Client: How does an antibody grip a helical surface that sets acidic side chains beside an exposed tryptophan? My target is a UPF0147 family protein from a Candidatus Woesearchaeota archaeon.

Target: MQNTVNTVDTIVGMLSQIQEDFSVPKSIRDKIKSTISILADSGADATIKCDRSLQELDDIASDPAIPVYIRTQIWNILSILESDK

Starting Fv: VH: DVQLQESGPSLVKPSQTLSLTCSVTGDSIANGVWSWIRKFPGNRLEYMGFVLSEDFTAYNPSLKSRISITRDTSKNQYYLDLNSVTTEDTATYYCANRPGVYWGQGTLVTVSA VL: DIVLTQSPATLSVTPGNSVSLSCRASQSVSSLFHWYQQKSHESPRLLIKYVSTLMSGIPSRFSGSGSGTDFTLSINSVETEDFGMYFCQQRSVYFATFGGGTKLEIK

In silico complex, binder last:
Amino acid sequence: MQNTVNTVDTIVGMLSQIQEDFSVPKSIRDKIKSTISILADSGADATIKCDRSLQELDDIASDPAIPVYIRTQIWNILSILESDK
Amino acid sequence: DVQLQESGPSLVKPSQTLSLTCSVTGDSIANGVWSWIRKFPGNRLEYMGFVLSEDFTAYNPSLKSRISITRDTSKNQYYLDLNSVTTEDTATYYCANRPGVYWGQGTLVTVSA
Amino acid sequence: DIVLTQSPATLSVTPGNSVSLSCRASQSVSSLFHWYQQKSHESPRLLIKYVSTLMSGIPSRFSGSGSGTDFTLSINSVETEDFGMYFCQQRSVYFATFGGGTKLEIK
Repeated sequence: MQNTVNTVDTIVGMLSQIQEDFSVPKSIRDKIKSTISILADSGADATIKCDRSLQELDDIASDPAIPVYIRTQIWNILSILESDK
Repeated sequence: DVQLQESGPSLVKPSQTLSLTCSVTGDSIANGVWSWIRKFPGNRLEYMGFVLSEDFTAYNPSLKSRISITRDTSKNQYYLDLNSVTTEDTATYYCANRPGVYWGQGTLVTVSA
Repeated sequence: DIVLTQSPATLSVTPGNSVSLSCRASQSVSSLFHWYQQKSHESPRLLIKYVSTLMSGIPSRFSGSGSGTDFTLSINSVETEDFGMYFCQQRSVYFATFGGGTKLEIK
């Protein structure tokens, strides 16, 4: 059984590492920052936060500017986020 | 501008392997996630799977035992292999990027004795 | 498996009128939900991604809405180039399913 709090913290940690990687284009790092903000918003419904985060990360994973190793990391995050539902 | 084009046989016999190639121009396939989709007679669309890298593929569960999607970045091509085909695999096969922005023109493959 | 049921199967409309196309999911789906158009002898064309985001080059007369199990594609003032097949799609991380389609045809 997944622990939802630990899952969100794990995802935020993974996203934070990508945001701090300057080999990643700034436009992508800014989108990652937005996704972290969505996940950290204590005022929003958890289902809505997860759904918006899925949409943003799916869009990032399709961006041709993203380095291959980052695309794989984003895909792993998407997989974790989807399975938490 | 990214363009995709399917190629391969138009007729395959039952029990054989259907093998198709998607040739991509205008961008490197290393920069994307690449899918195969098919359209049956009667207009039903079926998502078959995608390839991200040699170690990262995903397949429609209904095809999992029969399907392989691979790529060759040096040729800028990716491939569909569908084993043990039956007449029910007769369809128009499309290659497309996973977001669905770029599609090939489609190729009709008939499975017939 | 998630089943997407599109209705009606065929929709006859006089150009200039507005229409709505329905897609219902057998269980709740996320906003990874898209609409495609396919005209005769052409490949599918992505019209709307993520429920309501129009793709570049798609006329503003197209709009999408919905959540959960009920989704709608609306076309205000249908033009002759809009006739063809329309498919909804839901996507998970690893695969996707399409609806059975709605044929939009001239009345």

Consultant: Carboxylates need polar partners, while an indole favors nonpolar cover. Initially, the heavy chain gathers around W75 and the light chain meets D51, D58, D59 and E82. All structures and binding effects here are computed predictions, not measurements. Numbering runs sequentially along each chain; H: and L: mark the binder's heavy and light chains, and target residues have no prefix. Each mutant is compared with the parent, the best design so far.

Client: What do L:Y50D and L:Y94N do together?

Consultant: The predicted effect is strongly negative, with no reliable pose. L:Y50 in CDR-L2 lies against Q55, D58 and D59, hydrogen-bonding to both acidic residues, while L:Y94 in CDR-L3 contacts W75 and S79. Aspartate probably repels the acids, but both rings go at once.

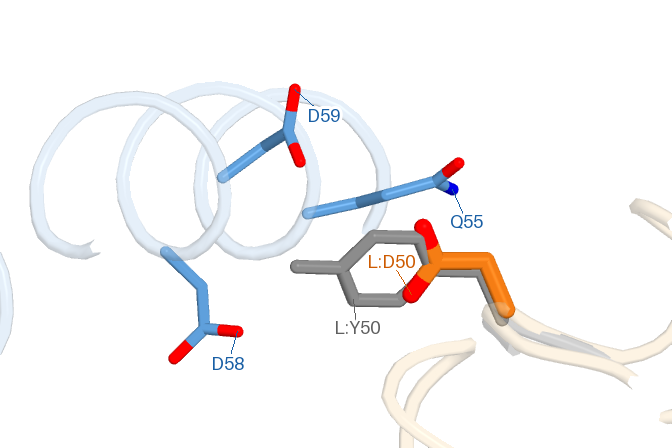
L:Y50D, overlaid on the parent's pose near Q55, D58 and D59, with the old side chain gray, the new orange and target residues blue. Each close-up shows one of several predicted models, with close polar atoms joined by dashes; the discussion ignores those that don't recur across predictions.

Client: And H:R98Y?

Consultant: It is expected to enhance affinity, and becomes the parent. In CDR-H3, tyrosine trades arginine's salt bridge to D58 for a hydrogen bond and packs against both D58 and W75. H:L52 gains contact with W75 as L:Y94 loses it. A hydroxyl-bearing ring plausibly suits this boundary between acid and indole.

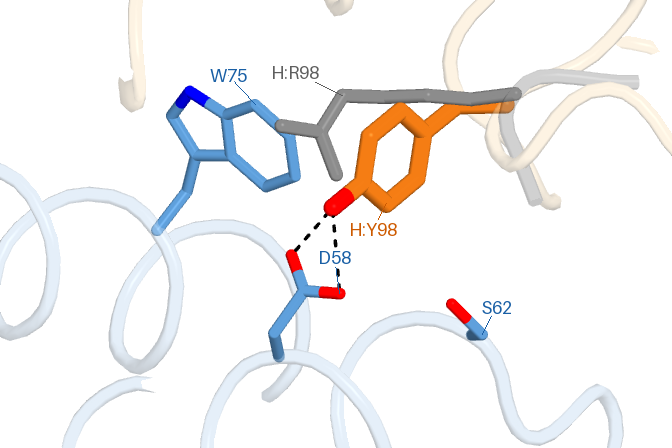
H:R98Y with D58, S62 and W75.

Client: What about H:F56L?

Consultant: The predicted effect is negative. Phenylalanine in CDR-H2 rests on W75, whereas leucine only grazes T72, and H:Y98 loses its W75 packing too. The broad ring seems to cover the indole better.

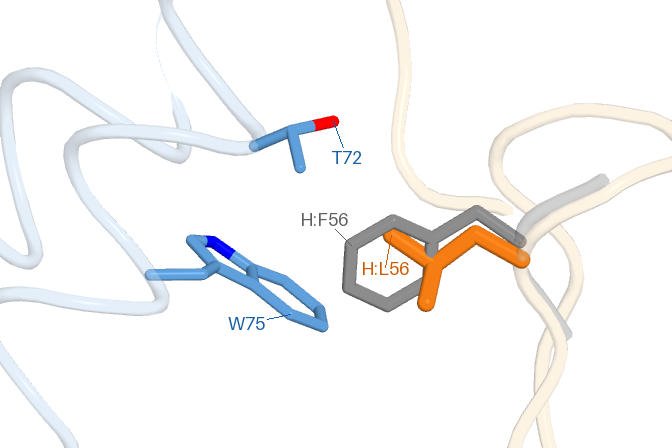
H:F56L near T72 and W75, with the parent overlaid on the new pose.

Client: How does L:R91N fare?

Consultant: It is expected to reduce affinity sharply, and no dependable pose emerges. In this parent the CDR-L3 arginine only brushes E82, so its contacts don't explain the drop. Losing positive charge near an acidic surface may matter.

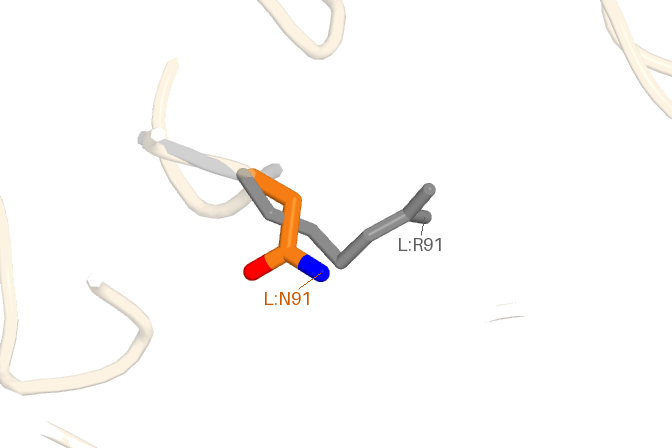
L:R91N overlaid on the parent's pose, with no target residue close enough to draw.

Client: And L:R91K with L:S92M?

Consultant: Here the predicted effect is positive, and both swaps carry forward. Lysine forms a salt bridge to D58, neighboring methionine packs against E82 where serine hardly reached, and L:L32 gains contact with Q55. Charge pairing and added packing could both contribute.

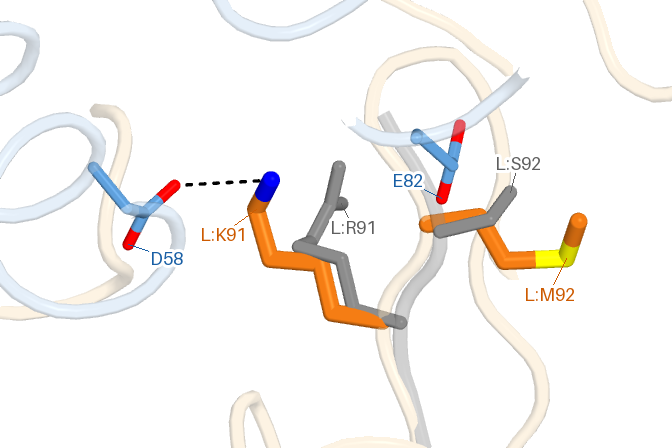
L:R91K and L:S92M with D58 and E82.

Client: What follows from H:F56H plus H:P99M?

Consultant: A large negative effect is predicted, without a credible pose. The pair replaces the phenyl ring on T72 and W75 with a more polar one, and removes the CDR-H3 proline resting on S62. Either could be responsible.

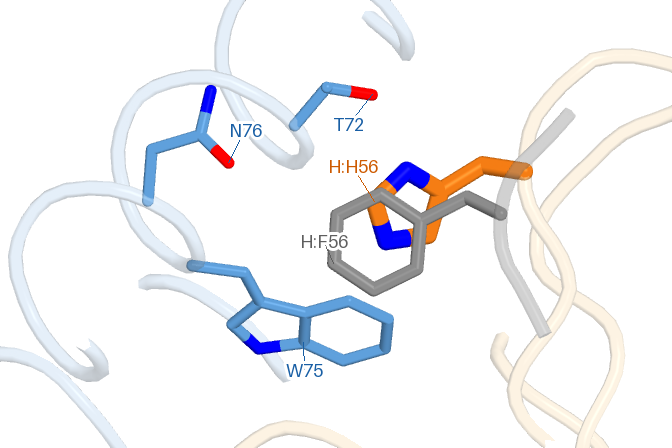
H:F56H with T72, W75 and N76.

Client: Suppose H:F56L comes with L:V93F?

Consultant: That is expected to reduce affinity greatly. Leucine again leaves W75. In CDR-L3, valine nestles among W75, L78, S79 and E82; phenylalanine keeps the backbone hydrogen bond to E82 but packs only on S79, and L:M92 slips off E82. The ring may be too bulky, though it is not tested alone.

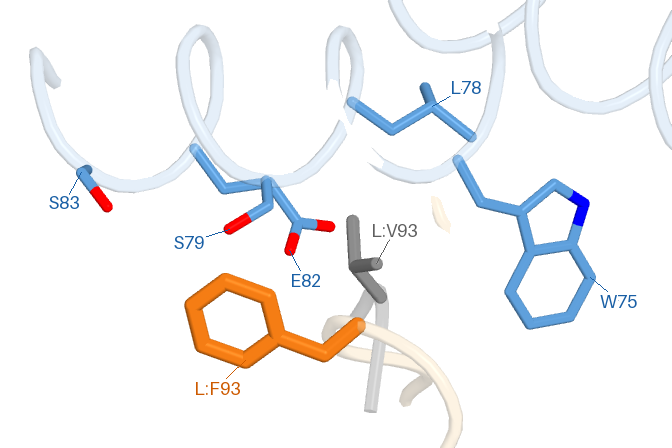
L:V93F with W75, L78, S79, E82 and S83.

Client: What does H:P99G do by itself?

Consultant: Its predicted effect is strongly negative, and the pose becomes uncertain. Glycine removes the side chain that meets S62 and frees the backbone. Proline may hold CDR-H3 in shape, which would also fit the methionine mutant.

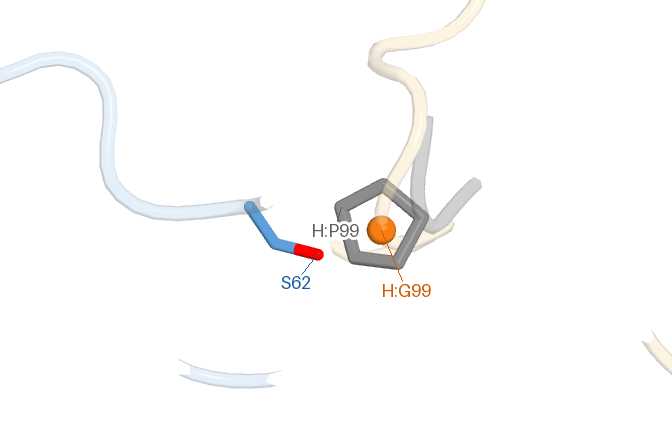
H:P99G with S62.

Client: And L:L32M?

Consultant: This swap is expected to reduce affinity. Leucine in CDR-L1 touches L54, Q55 and D58, while methionine misses Q55. A branched side chain may fill this spot better than a flexible one.

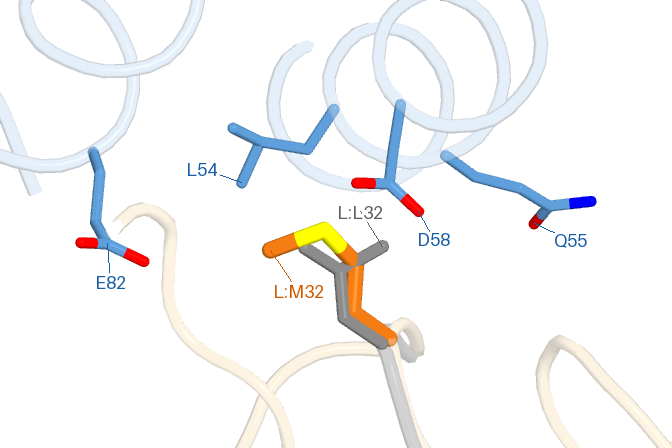
L:L32M with L54, Q55, D58 and E82.

Client: How about L:V93T?

Consultant: The predicted effect is negative. Threonine adds hydrogen bonds to E82 and the S79 backbone, but gives up packing on L78 and E82 and the backbone bond to W75. H:L52 also leaves W75. With similar size but more polarity, it suggests that nonpolar fit outweighs extra hydrogen bonds here.

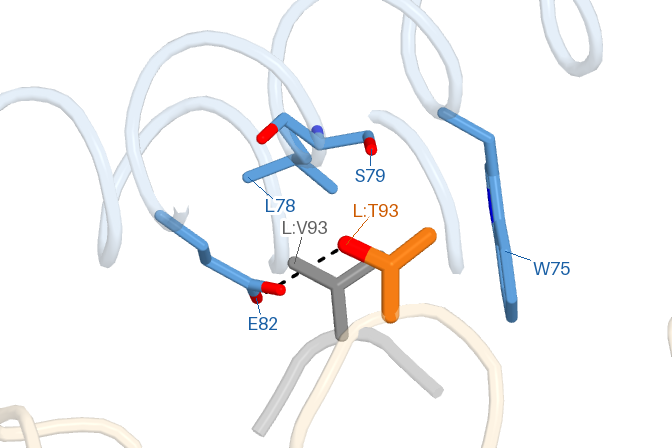
L:V93T with W75, L78, S79 and E82.

Client: What happens with L:K91R?

Consultant: Restoring arginine is expected to reduce affinity. The D58 salt bridge gives way to a glancing touch on E82, and L:L32 loses Q55. Since L:M92 stays, this isolates a benefit of lysine, apparently from where it places its charge.

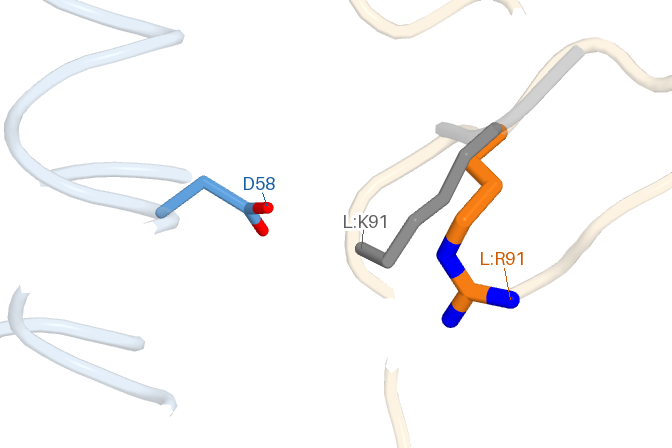
L:K91R with D58.

Client: And H:S53N with H:G100L?

Consultant: The predicted effect is positive, making this mutant the parent. Asparagine in CDR-H2 only skims V68, and leucine in CDR-H3 makes no lasting target contact. Elsewhere, H:V33 gains R71, H:L52 moves from R71 to V68, and L:K91 packs on D58 while H:Y98 lets go of it. The benefit may come indirectly through loop shape, and neither swap can be credited alone.

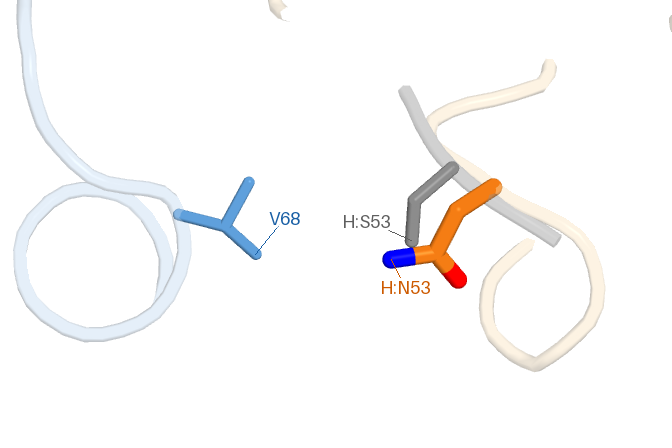
H:S53N near V68, with the previous parent overlaid on the new pose.

Client: What of L:S28T and L:S31F?

Consultant: Together these CDR-L1 swaps are expected to reduce affinity. Threonine loses a faint touch on K85, which L:S30 picks up. Phenylalanine still meets D51 but cannot make serine's hydrogen bond to Q55. That may be the cost, along with lost packing of L:L32 on Q55 and L:K91 on D58.

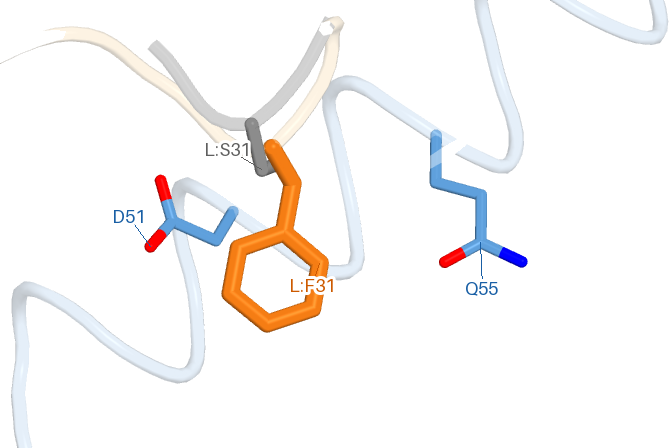
L:S31F with D51 and Q55.

Client: And L:S30Y with L:Y94Q?

Consultant: The predicted effect is large and negative. Tyrosine in CDR-L1 reaches C50, D51, L54 and the D84 backbone, and glutamine packs on W75, where the old residues made only marginal contacts. However, framework residue L:K49 loses its salt bridge to D59, and the L:L32–Q55 and L:K91–D58 packing disappears. New contacts at the rim may unsettle the center.

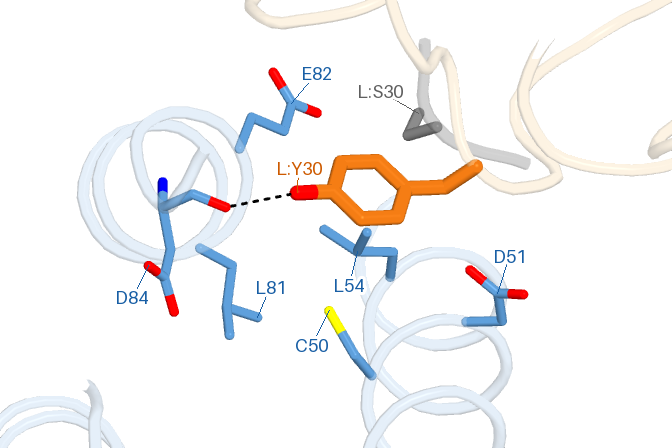
L:S30Y with C50, D51, L54, L81, E82 and D84.

Client: How do H:L52D and L:M92S fare?

Consultant: They are expected to reduce affinity substantially. Aspartate in CDR-H2 keeps W75 but loses V68, and serine largely withdraws from E82. H:N53 gains V68 and a hydrogen bond to R71, but H:F56, L:L32 and L:K91 each lose packing. Charge beside the indole and lost nonpolar surface are both plausible causes.

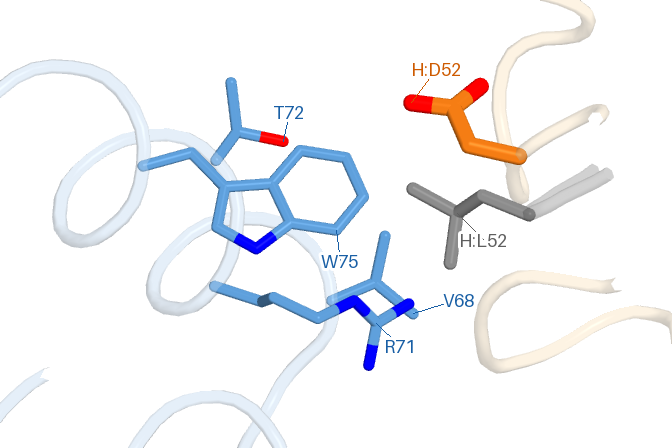
H:L52D with V68, R71, T72 and W75.

Client: What about H:V33E with H:L52Y?

Consultant: A strongly negative effect is predicted. Glutamate in CDR-H1 stays against W75 but loses valine's contact with R71, forming no salt bridge. Tyrosine spans V68, R71 and W75. H:Y98 regains its D58 hydrogen bond but stops packing on W75, and L:K91 loses packing on D58. Added charge or bulk may disturb the cluster around the indole.

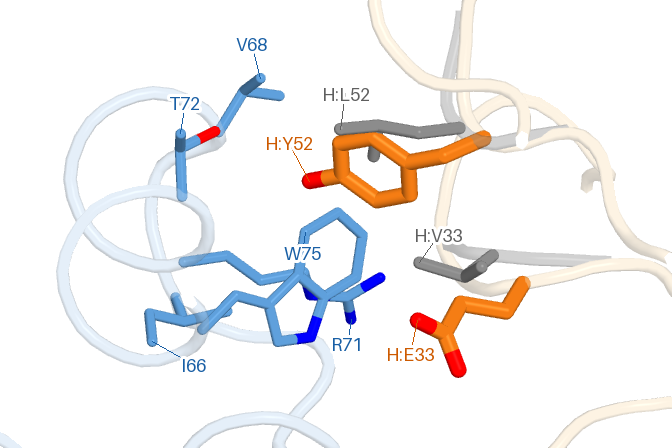
H:L52Y and H:V33E with I66, V68, R71, T72 and W75.

Client: And H:V33I with H:L52F?

Consultant: This pair is expected to reduce affinity markedly. Isoleucine keeps valine's partners, but phenylalanine shifts from V68 and W75 to R71 and T72. H:Y98 gains contacts with D58 and S62, while L:K91 again loses packing. Both swaps are nonpolar and larger, so crowding is a reasonable guess.

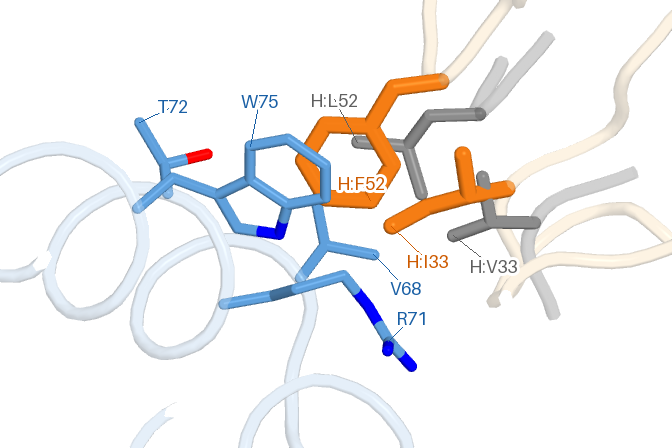
H:L52F and H:V33I with V68, R71, T72 and W75.

Client: What do H:F50Y and L:S30R give?

Consultant: The predicted effect is strongly negative. The CDR-H2 ring remains on W75, and arginine adds a salt bridge to D51 and contact with L54. Yet L:L32 loses Q55 and L:K91 loses packing on D58, as in the mutant carrying L:S30Y. A large residue at L:30 may displace its neighbors, though the added hydroxyl could also contribute.

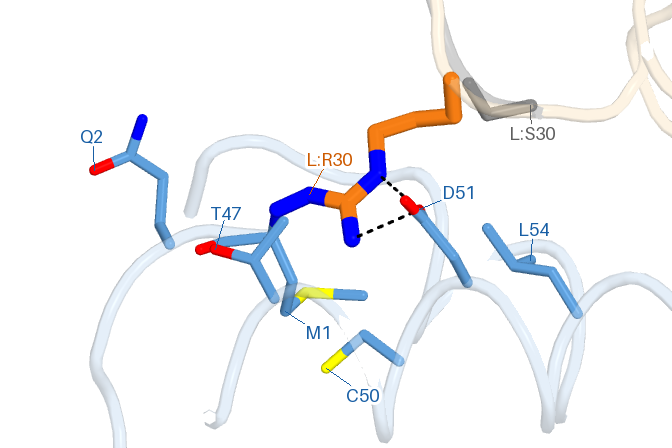
L:S30R with M1, Q2, T47, C50, D51 and L54.

Client: Which design is best overall?

Consultant: The one carrying H:S53N, H:R98Y, H:G100L, L:R91K and L:S92M. It is expected to enhance affinity greatly over the start, and its interface is confidently modelled.

Final Fv: VH: DVQLQESGPSLVKPSQTLSLTCSVTGDSIANGVWSWIRKFPGNRLEYMGFVLNEDFTAYNPSLKSRISITRDTSKNQYYLDLNSVTTEDTATYYCANYPLVYWGQGTLVTVSA VL: DIVLTQSPATLSVTPGNSVSLSCRASQSVSSLFHWYQQKSHESPRLLIKYVSTLMSGIPSRFSGSGSGTDFTLSINSVETEDFGMYFCQQKMVYFATFGGGTKLEIK

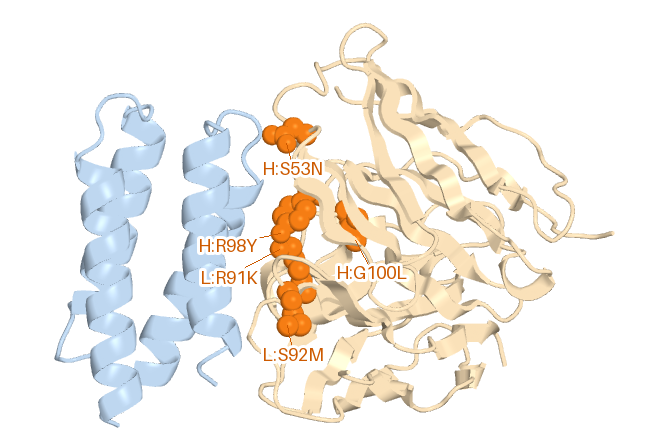
The final complex, with the target pale blue, the binder pale orange and side chains that differ from the start as orange spheres.

Client: So what does this target want from a binder?

Consultant: The predictions favor nonpolar cover around W75: aromatic rings at H:F50, H:F56 and H:Y98, with modest aliphatic side chains at H:V33, H:L52 and L:V93. The acidic patch at D58 and D59 suits lysines at L:K91 and L:K49, plus the hydrogen-bonding ring of L:Y50. Around these, the predictions favor L:S31 and L:L32 at Q55, L:M92 against E82 and H:P99 at S62.

They disfavor replacing that proline, shrinking H:F56 or making L:V93 polar. On evidence from paired swaps only, they also argue against acids beside D58 or W75, and extra bulk at H:52, L:30 or L:93. A new hydrogen bond or salt bridge is not expected to help reliably when central packing is lost with it.